A surface that mixes exposed hydrocarbon with charged side chains asks two things of a binder: it must cover the nonpolar groups, and it must compensate any polar groups that it strips of water. The target, a DUF1353 domain-containing protein from a Sphingomonadaceae bacterium, posed this problem for a 69-residue minibinder with two helices.

Target sequence: MTALLIERGKIRILRPKQRRSDRRLPIRAVIDLIVIEYEHQGVRKRVTIAPGFWFDGISANWYLRFWLYLLGGRSKLEICTALHDLLCQSHIVSKAEADHAFNEIMLALKVWSPIRKVMFDAVSGSATRNNWPQPNLKASNLTAEGWPLFFDQCPIEAITAAG

Starting binder: MTKKERRLKLAKIYSKLAIKQNKKDVKNVAKIIKENKGKLSKKEIKDLINDAIFEREFRKQFLKELPKD

Predicted structure:
């Protein structure tokens, strides 16, 4: 209930011919800034998802993905999954907090409740933090030199109500 | 320069760096295989090569899709 979409940004679907070994095609890339606020255990955080962040979206077969995107809203779910993937890849917050933030942003964007529940249950029951890609220089969005600088552009900041 | 504009500029810089490093890795495939002989499976070597090709293709497409100034 307390999550807010501050900057909606833009996400594009990209189709490189070569798939990444640990990802599925098509992939999504943020091409314009997304800013989201959420609250977890009394702490409000602001998350910036910078252009250049990419992710593969909903982890499901094509038939289920079709219906989830149709009934849940493609642009809404892509924003929500971008947030969840960023939080999980960051390793700054717990998986429980990342899953909580995912649920809260789906509520804020008014994702249809049955779809939201399906999506939340999927991430809650799926791979542990040990199964998420670590910031791995070989598998990351950036080279060894670029990864720390890129993540500085995607801050996860505790904020106060005063600002 | 706004925070939004700064992040877009940095995304361009980061993507160009990723392409540059990726070109080096692709050129050095034979060297990488030789240096890791017996340490990496055939699948792991194939994955390294394919991931490098993915990064290059992704970054080129991403740069085309960025908002124009």
């Amino acid at each position: 209930m307390t999550a807010l979409l501050i900057e909606r940004g833009k996400i594009r679907i990209l189709r490189p011919k070569q798939r990444r070994s640990d990802r599925r095609l098509p992939i999504r890339a943020v091409i314009d800034l997304i800013v989201i606020e959420y609250e977890h255990q009394g702490v409000r955080k602001r998350v910036t998802i910078a252009p250049g962040f990419w992710f593969d979206g909903i982890s499901a077969n094509w038939y289920l993905r079709f219906w989830l995107y149709l009934l849940g809203g493609r642009s809404k779910l892509e924003i929500c999954t971008a947030l969840h993937d960023l939080l999980c890849q960051s390793h700054i917050v717990s998986k429980a907090e990342a899953d909580h933030a995912f649920n809260e942003i789906m509520l804020a964007l008014k994702v249809w409740s049955p779809i939201r529940k399906v999506m939340f249950d999927a991430v809650s029951g799926s791979a542990t933090r040990n199964n998420w890609p670590q910031p791995n220089l070989k598998a990351s969005n950036l080279t060894a030199e670029g990864w720390p600088l890129f993540f500085d552009q995607c801050p996860i900041e505790a904020i106060t109500a005063a600002g | 320069m706004t925070k939004k504009e700064r992040r877009l500029k940095l995304a361009k810089i980061y993507s160009k760096l990723a392409i540059k490093q990726n070109k080096k890795d692709v050129k050095n495939v034979a060297k990488i295989i030789k240096e890791n002989k017996g340490k990496l499976s055939k699948k792991e070597i194939k994955d390294l090569i394919n991931d490098a090709i993915f990064e290059r293709e992704f970054r080129k497409q991403f740069l085309k899709e960025l908002p124009k100034d």

All structures and binding effects were computed with a model rather than measured. Each trial made replacements in the best design so far, called the parent sequence, and was compared with it. Residues belong to the binder unless assigned to the target.

The first trial, D51→R + F58→Y, greatly reduced predicted binding. D51 had hydrogen-bonded to target S21, while F58 had rested on target L14, I27, A29 and W54. The variant could not be placed reliably, so its new contacts were unknown.

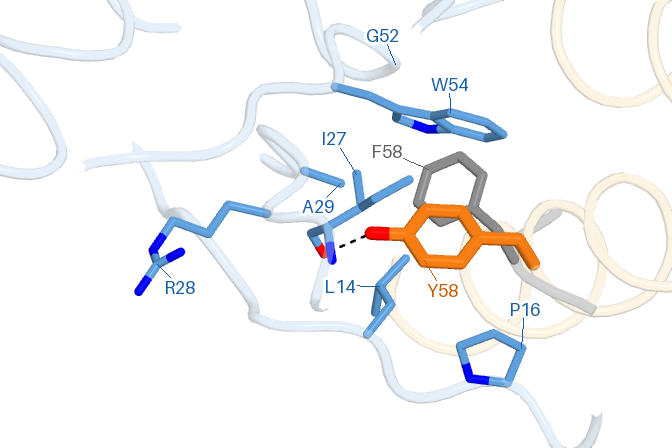
F58→Y near target L14, I27, A29 and W54, with the old side chain gray, the new one orange and target residues blue. The close-ups each come from a single predicted structure, whose polar contacts are dashed; the text counts only contacts that most of the models share.

With Q21→E + R59→I, predicted binding was reduced. Position 21 made no lasting contact in either form. Isoleucine could not supply the hydrogen bond from R59 to the backbone of target N141, a possible source of the loss.

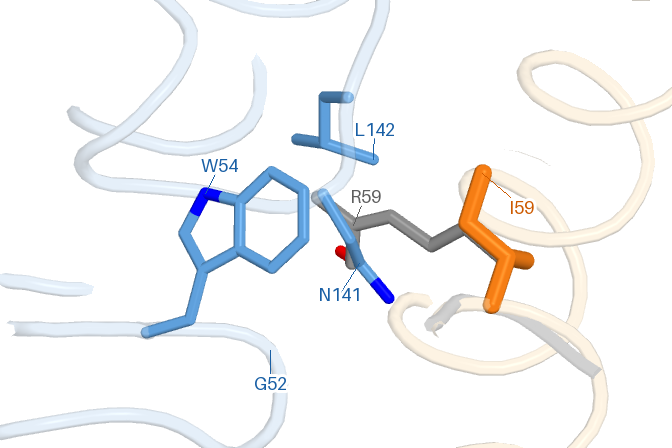
R59→I beside target W54, N141 and L142.

N50→D + F58→Y reduced predicted binding. Aspartate still touched target Q18, and tyrosine kept the nonpolar neighbors of F58, so the contacts explained little. Burying a hydroxyl among those neighbors may have carried a cost.

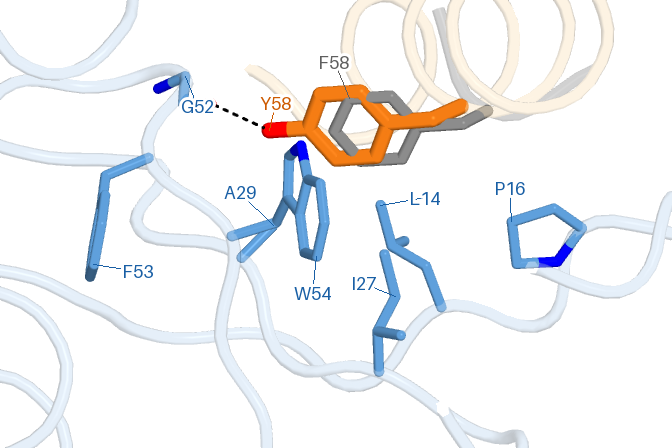
F58→Y among target L14, I27, A29 and W54.

For L48→Y + F58→E, predicted binding was sharply reduced. L48 had lain against target K138, and no dependable arrangement emerged for the variant. A carboxylate was probably a poor substitute for a ring on the target's nonpolar strands.

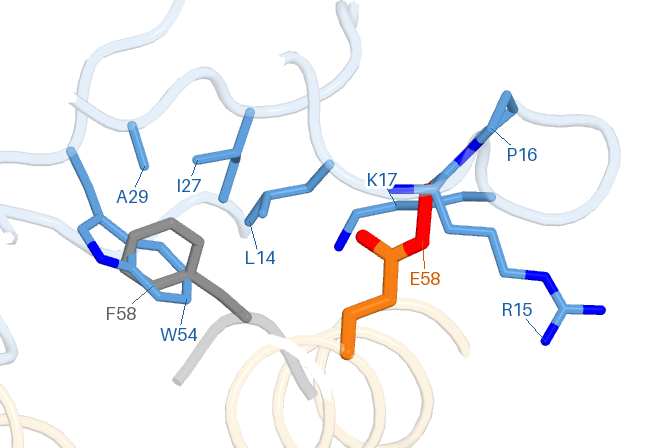
F58→E with target L14, I27, A29 and W54.

R7→G + N50→S reduced predicted binding. Serine hydrogen-bonded to target Q18, but glycine only grazed target P51, giving up arginine's reach to target L33, T48, A50 and Q153. The lost packing may have outweighed the new bond.

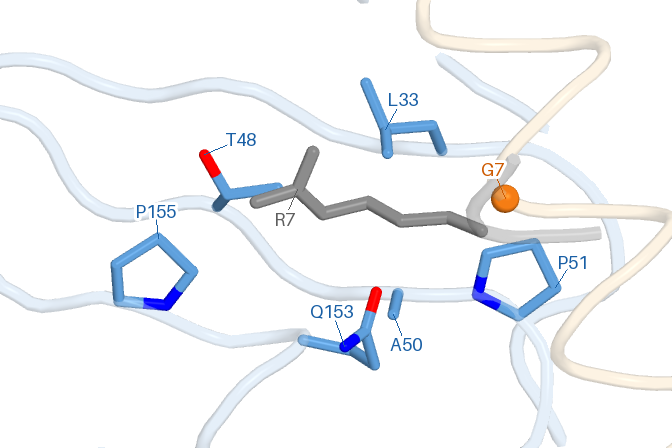
R7→G near target L33, T48, P51 and Q153.

N28→L + E55→W + F62→I improved predicted binding. In a shifted pose, L28 on the first helix met target L137. On the second, W55 exchanged a salt bridge with target R20 for packing against target R20 and W54, while position 62 moved from target I31 and P51 to target L14 and A29. Better nonpolar coverage was a plausible cause, though no replacement could be credited alone. All three entered the parent sequence.

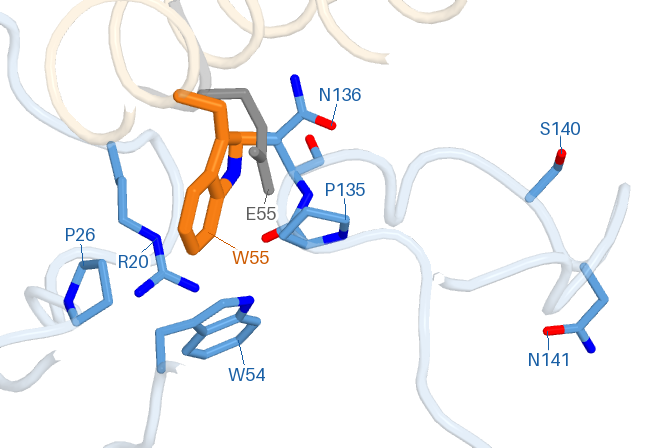
E55→W beside target R20 and W54.

After R7→A + F54→D + P67→E, predicted binding was greatly reduced. The replacements removed the arginine that now paired with target D32 and the ring that covered target P16, Q18 and R20. Those losses probably mattered more than the glancing contacts of P67, although the variant had no reliable placement.

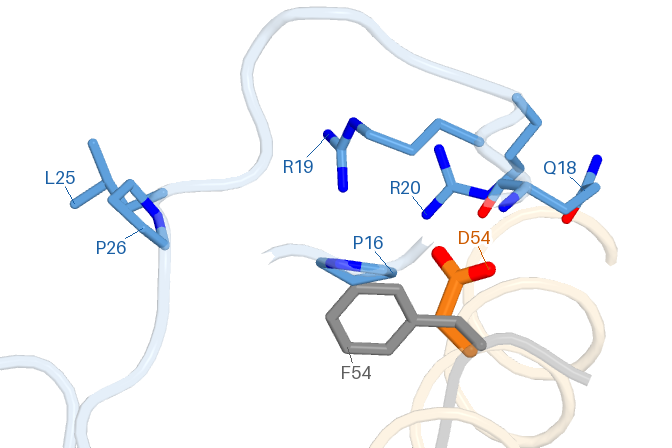
F54→D near target P16, Q18 and R20.

R59→Y + I62→F reduced predicted binding. Tyrosine merely brushed target W54, where arginine had lacked a steady partner. The binder shifted, and phenylalanine returned to target I31 and P51 at the expense of target L14, hinting that isoleucine fitted this parent sequence better.

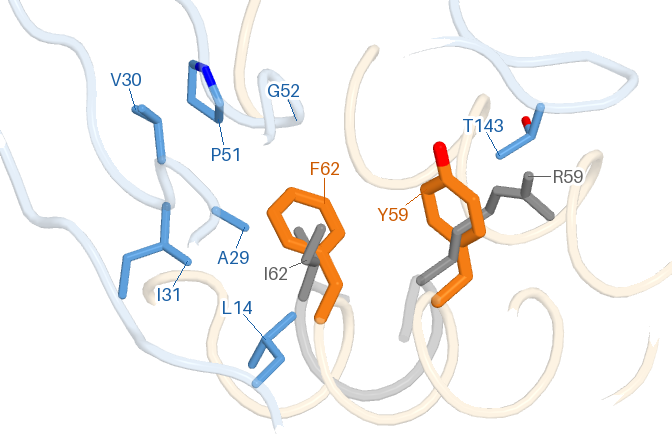
R59→Y + I62→F with target L14, A29, I31 and P51.

With E57→A + L66→M, predicted binding was improved. Alanine lost the hydrogen bonds to the backbone of target K17 and Q18, while methionine kept leucine's partners, target I31 and P51. Elsewhere, R6 replaced K3 in a salt bridge with target E7. Flexible methionine may have fitted more comfortably, but the contacts gave no clear explanation. Both replacements were carried forward.

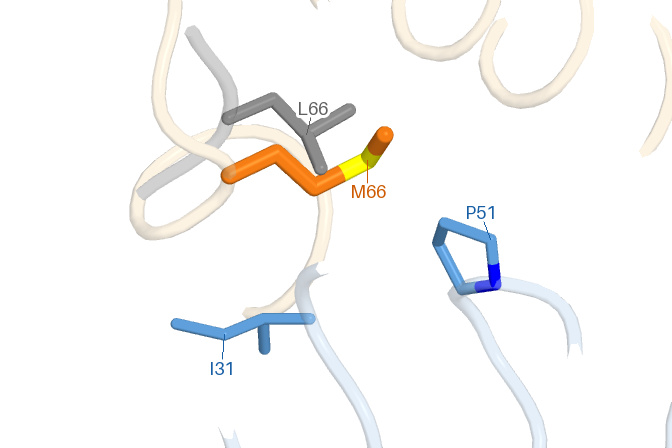
L66→M beside target I31 and P51.

R7→G + R59→T strongly reduced predicted binding. Neither residue at position 59 engaged the target consistently. Glycine, however, gave up the salt bridge to target D32 and the binder moved, suggesting that R7 had helped position the first helix.

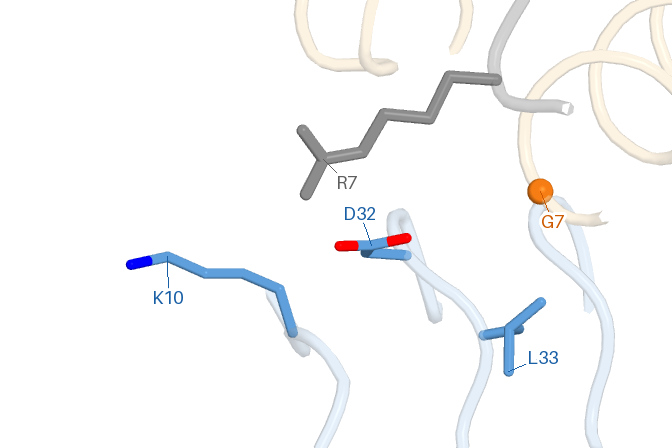
R7→G near target K10, D32 and L33.

For F54→M + R59→K, predicted binding was greatly reduced. R59 had no steady partner, whereas F54 had spanned target P16, Q18, R19, R20 and I27. A flexible chain may have been unable to replace that broad ring, but the modelled complex was too uncertain to tell.

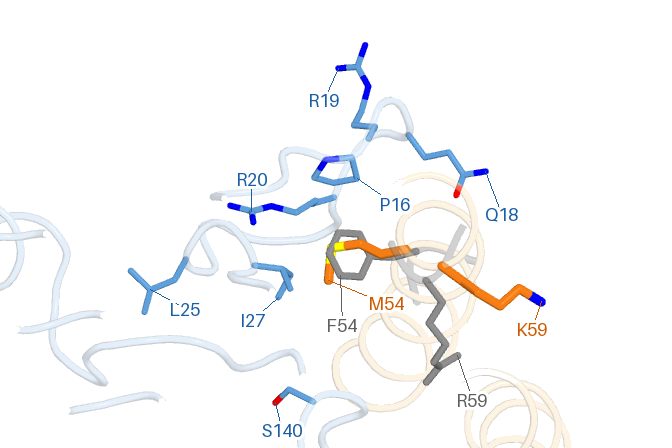
F54→M + R59→K with target P16, Q18, R19, R20 and I27.

R7→H + L10→E sharply reduced predicted binding. Histidine lay against target L33 and T48 without bridging to target D32, and position 10 left target L33 and P51 for target Q153. Either the lost ion pair or the added negative charge could have displaced the helix.

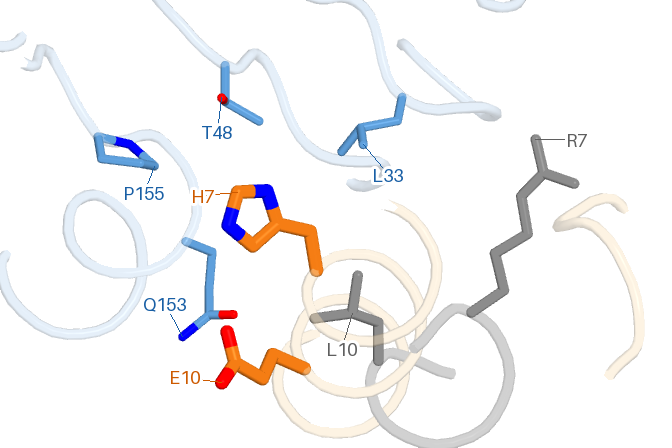
R7→H + L10→E near target L33, T48 and Q153, with the old binder overlaid on the new pose.

With L17→K + D51→I + R59→S, predicted binding was greatly reduced. L17 had touched target L149 and F150, unpromising neighbors for a charge, and isoleucine lacked the oxygens with which D51 bonded to target S21. Without a trustworthy pose, both explanations remained tentative.

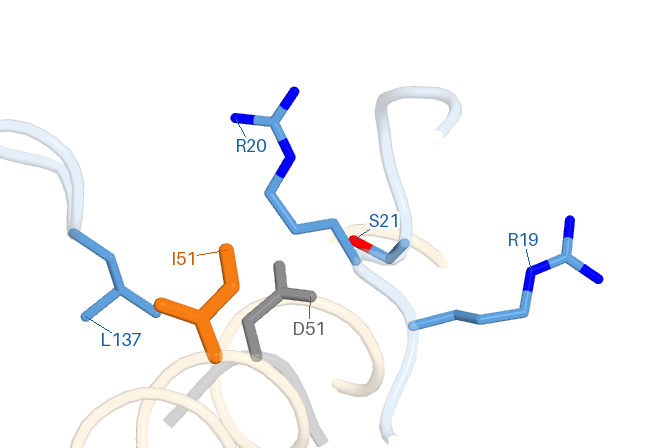
D51→I near target R20 and S21, with the variant overlaid on the earlier design's pose.

D51→E + E65→L left predicted binding essentially unchanged. E51 traded hydrogen bonds to target S21 for a salt bridge with target R20 and contact with target L142, perhaps an even exchange. Leucine, like E65, touched target I31. The parent sequence was retained.

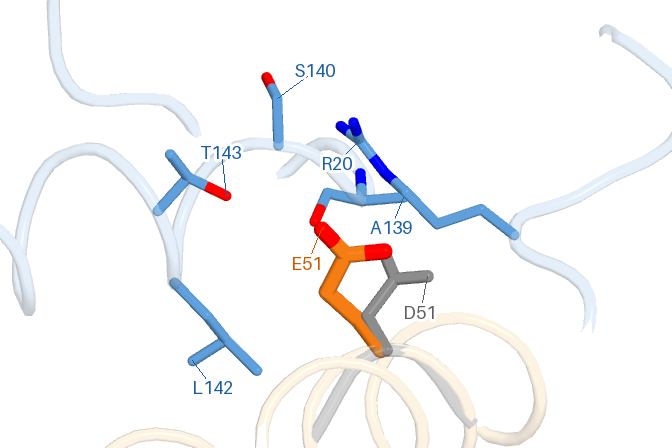
D51→E near target R20 and L142, with the old binder overlaid on the new pose.

D25→K + D47→N + A57→V strongly reduced predicted binding. Lysine newly reached target F150, asparagine loosened the contact with target S21, and valine, like alanine, only skimmed target P16. The binder shifted and lost its salt bridges to target E7 and D32, which may have been the larger cost.

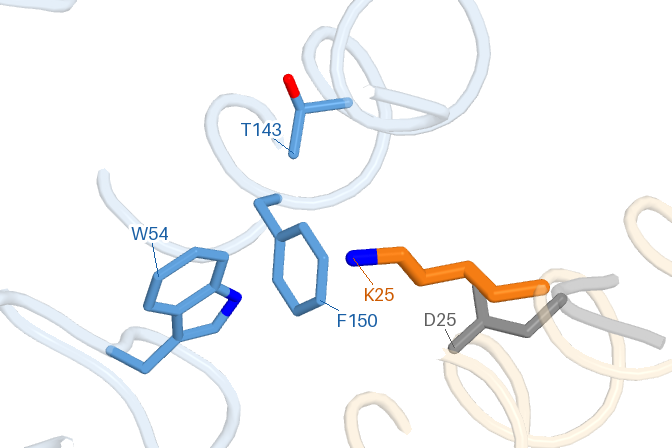
D25→K near target W54, T143 and F150, with the old binder overlaid on the new pose.

After K3→R + R7→Y, predicted binding was greatly reduced. Previously unengaged, position 3 paired with target E157 but also approached the positive target R46. Tyrosine packed against target L33, T48, Q153 and P155 as the binder moved, and K4 took over the bridges to target E7 and D32. These new contacts apparently did not offset the repulsion or the rearrangement.

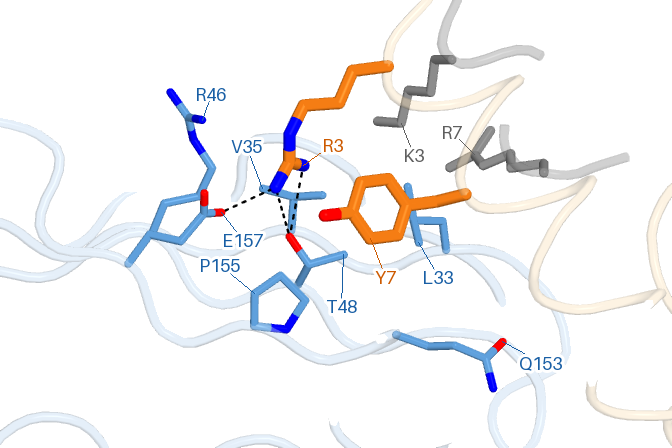
K3→R + R7→Y near target L33, R46, T48 and E157, with the old binder overlaid on the new pose.

R6→L + D51→R reduced predicted binding. Leucine surrendered the salt bridge to target E7, although K3 picked it up. R51 lost the bonds to target S21 and found no stable substitute, possibly because this arginine-rich target loop disfavored another positive charge.

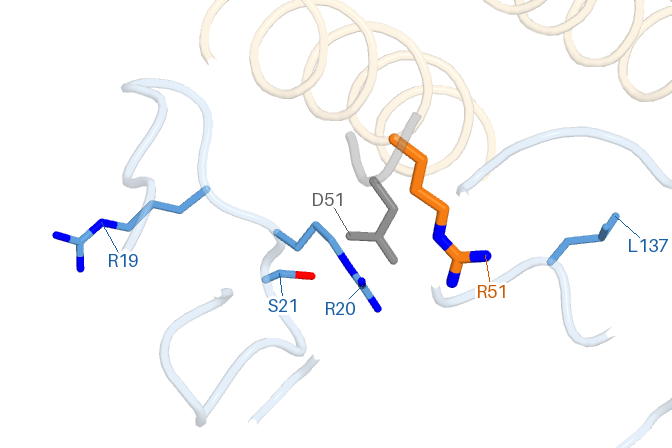
D51→R beside target R19, R20 and S21.

L10→N + A57→E improved predicted binding. Asparagine kept contact with target P51 while releasing target L33. The restored glutamate again hydrogen-bonded to the backbone of target K17 and Q18, and Q61 gained a bond to that of target R15. A firmer hold on this loop may have helped, though the two replacements were not separated. Both joined the parent sequence.

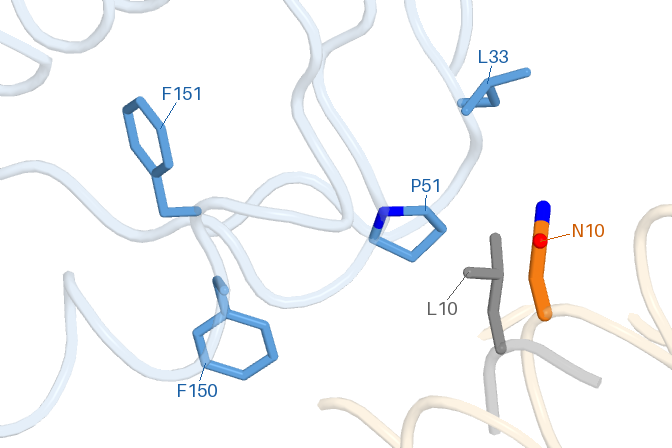
L10→N near target L33 and P51.

With N22→F + L28→K + M66→L, predicted binding was sharply reduced. Position 22 still had no regular partner, lysine swapped packing on target L142 for a salt bridge with target E145, and position 66 stayed on target I31 and P51. Lost nonpolar contact may have contributed, but the contacts did not readily explain so large an effect.

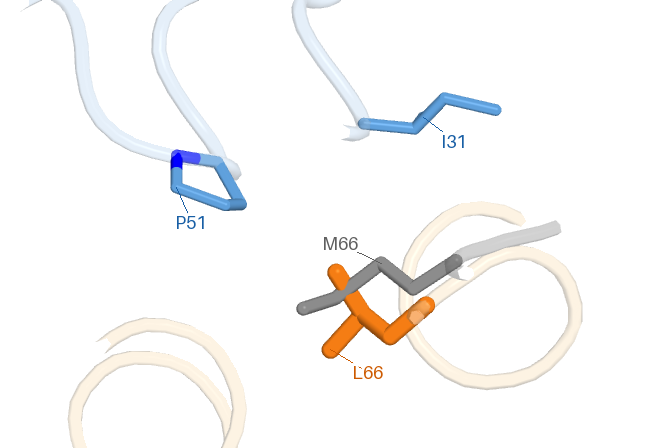
M66→L beside target I31 and P51.

The best design overall carried L10→N + N28→L + E55→W + F62→I + L66→M. Its modelled interface was confident, and its predicted binding was greatly improved over the start.

Final binder: MTKKERRLKNAKIYSKLAIKQNKKDVKLVAKIIKENKGKLSKKEIKDLINDAIFWREFRKQILKEMPKD

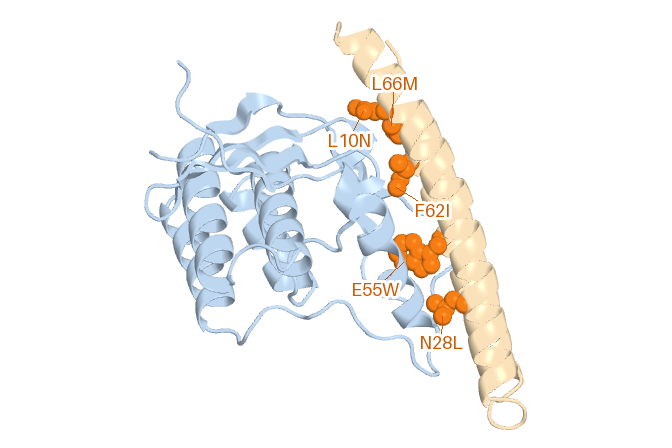
The whole final complex, with the target pale blue, the binder pale orange and side chains that differ from the start as orange spheres.

The predictions favored a nonpolar face on the second helix: aromatic F54 against the target loop from P16 to R20, W55 and F58 over target I27 and W54, and aliphatic I62 on target L14 and A29. L28 on target L142 and M66 on target I31 and P51 extended that coverage, while position 10 accommodated a neutral asparagine.

Around this core, they favored well-matched polar groups: R6 and R7 facing target E7 and D32, an acidic residue at position 51 near target R20 and S21, and E57 and Q61 bonding to the target's loop backbone. They disfavored designs that replaced R7 or F54, put a hydroxyl or charge at position 58, removed the acid at position 51, or introduced lysine at position 17, 25 or 28. Because replacements always came in groups, each of these preferences remained an inference from the combinations tried.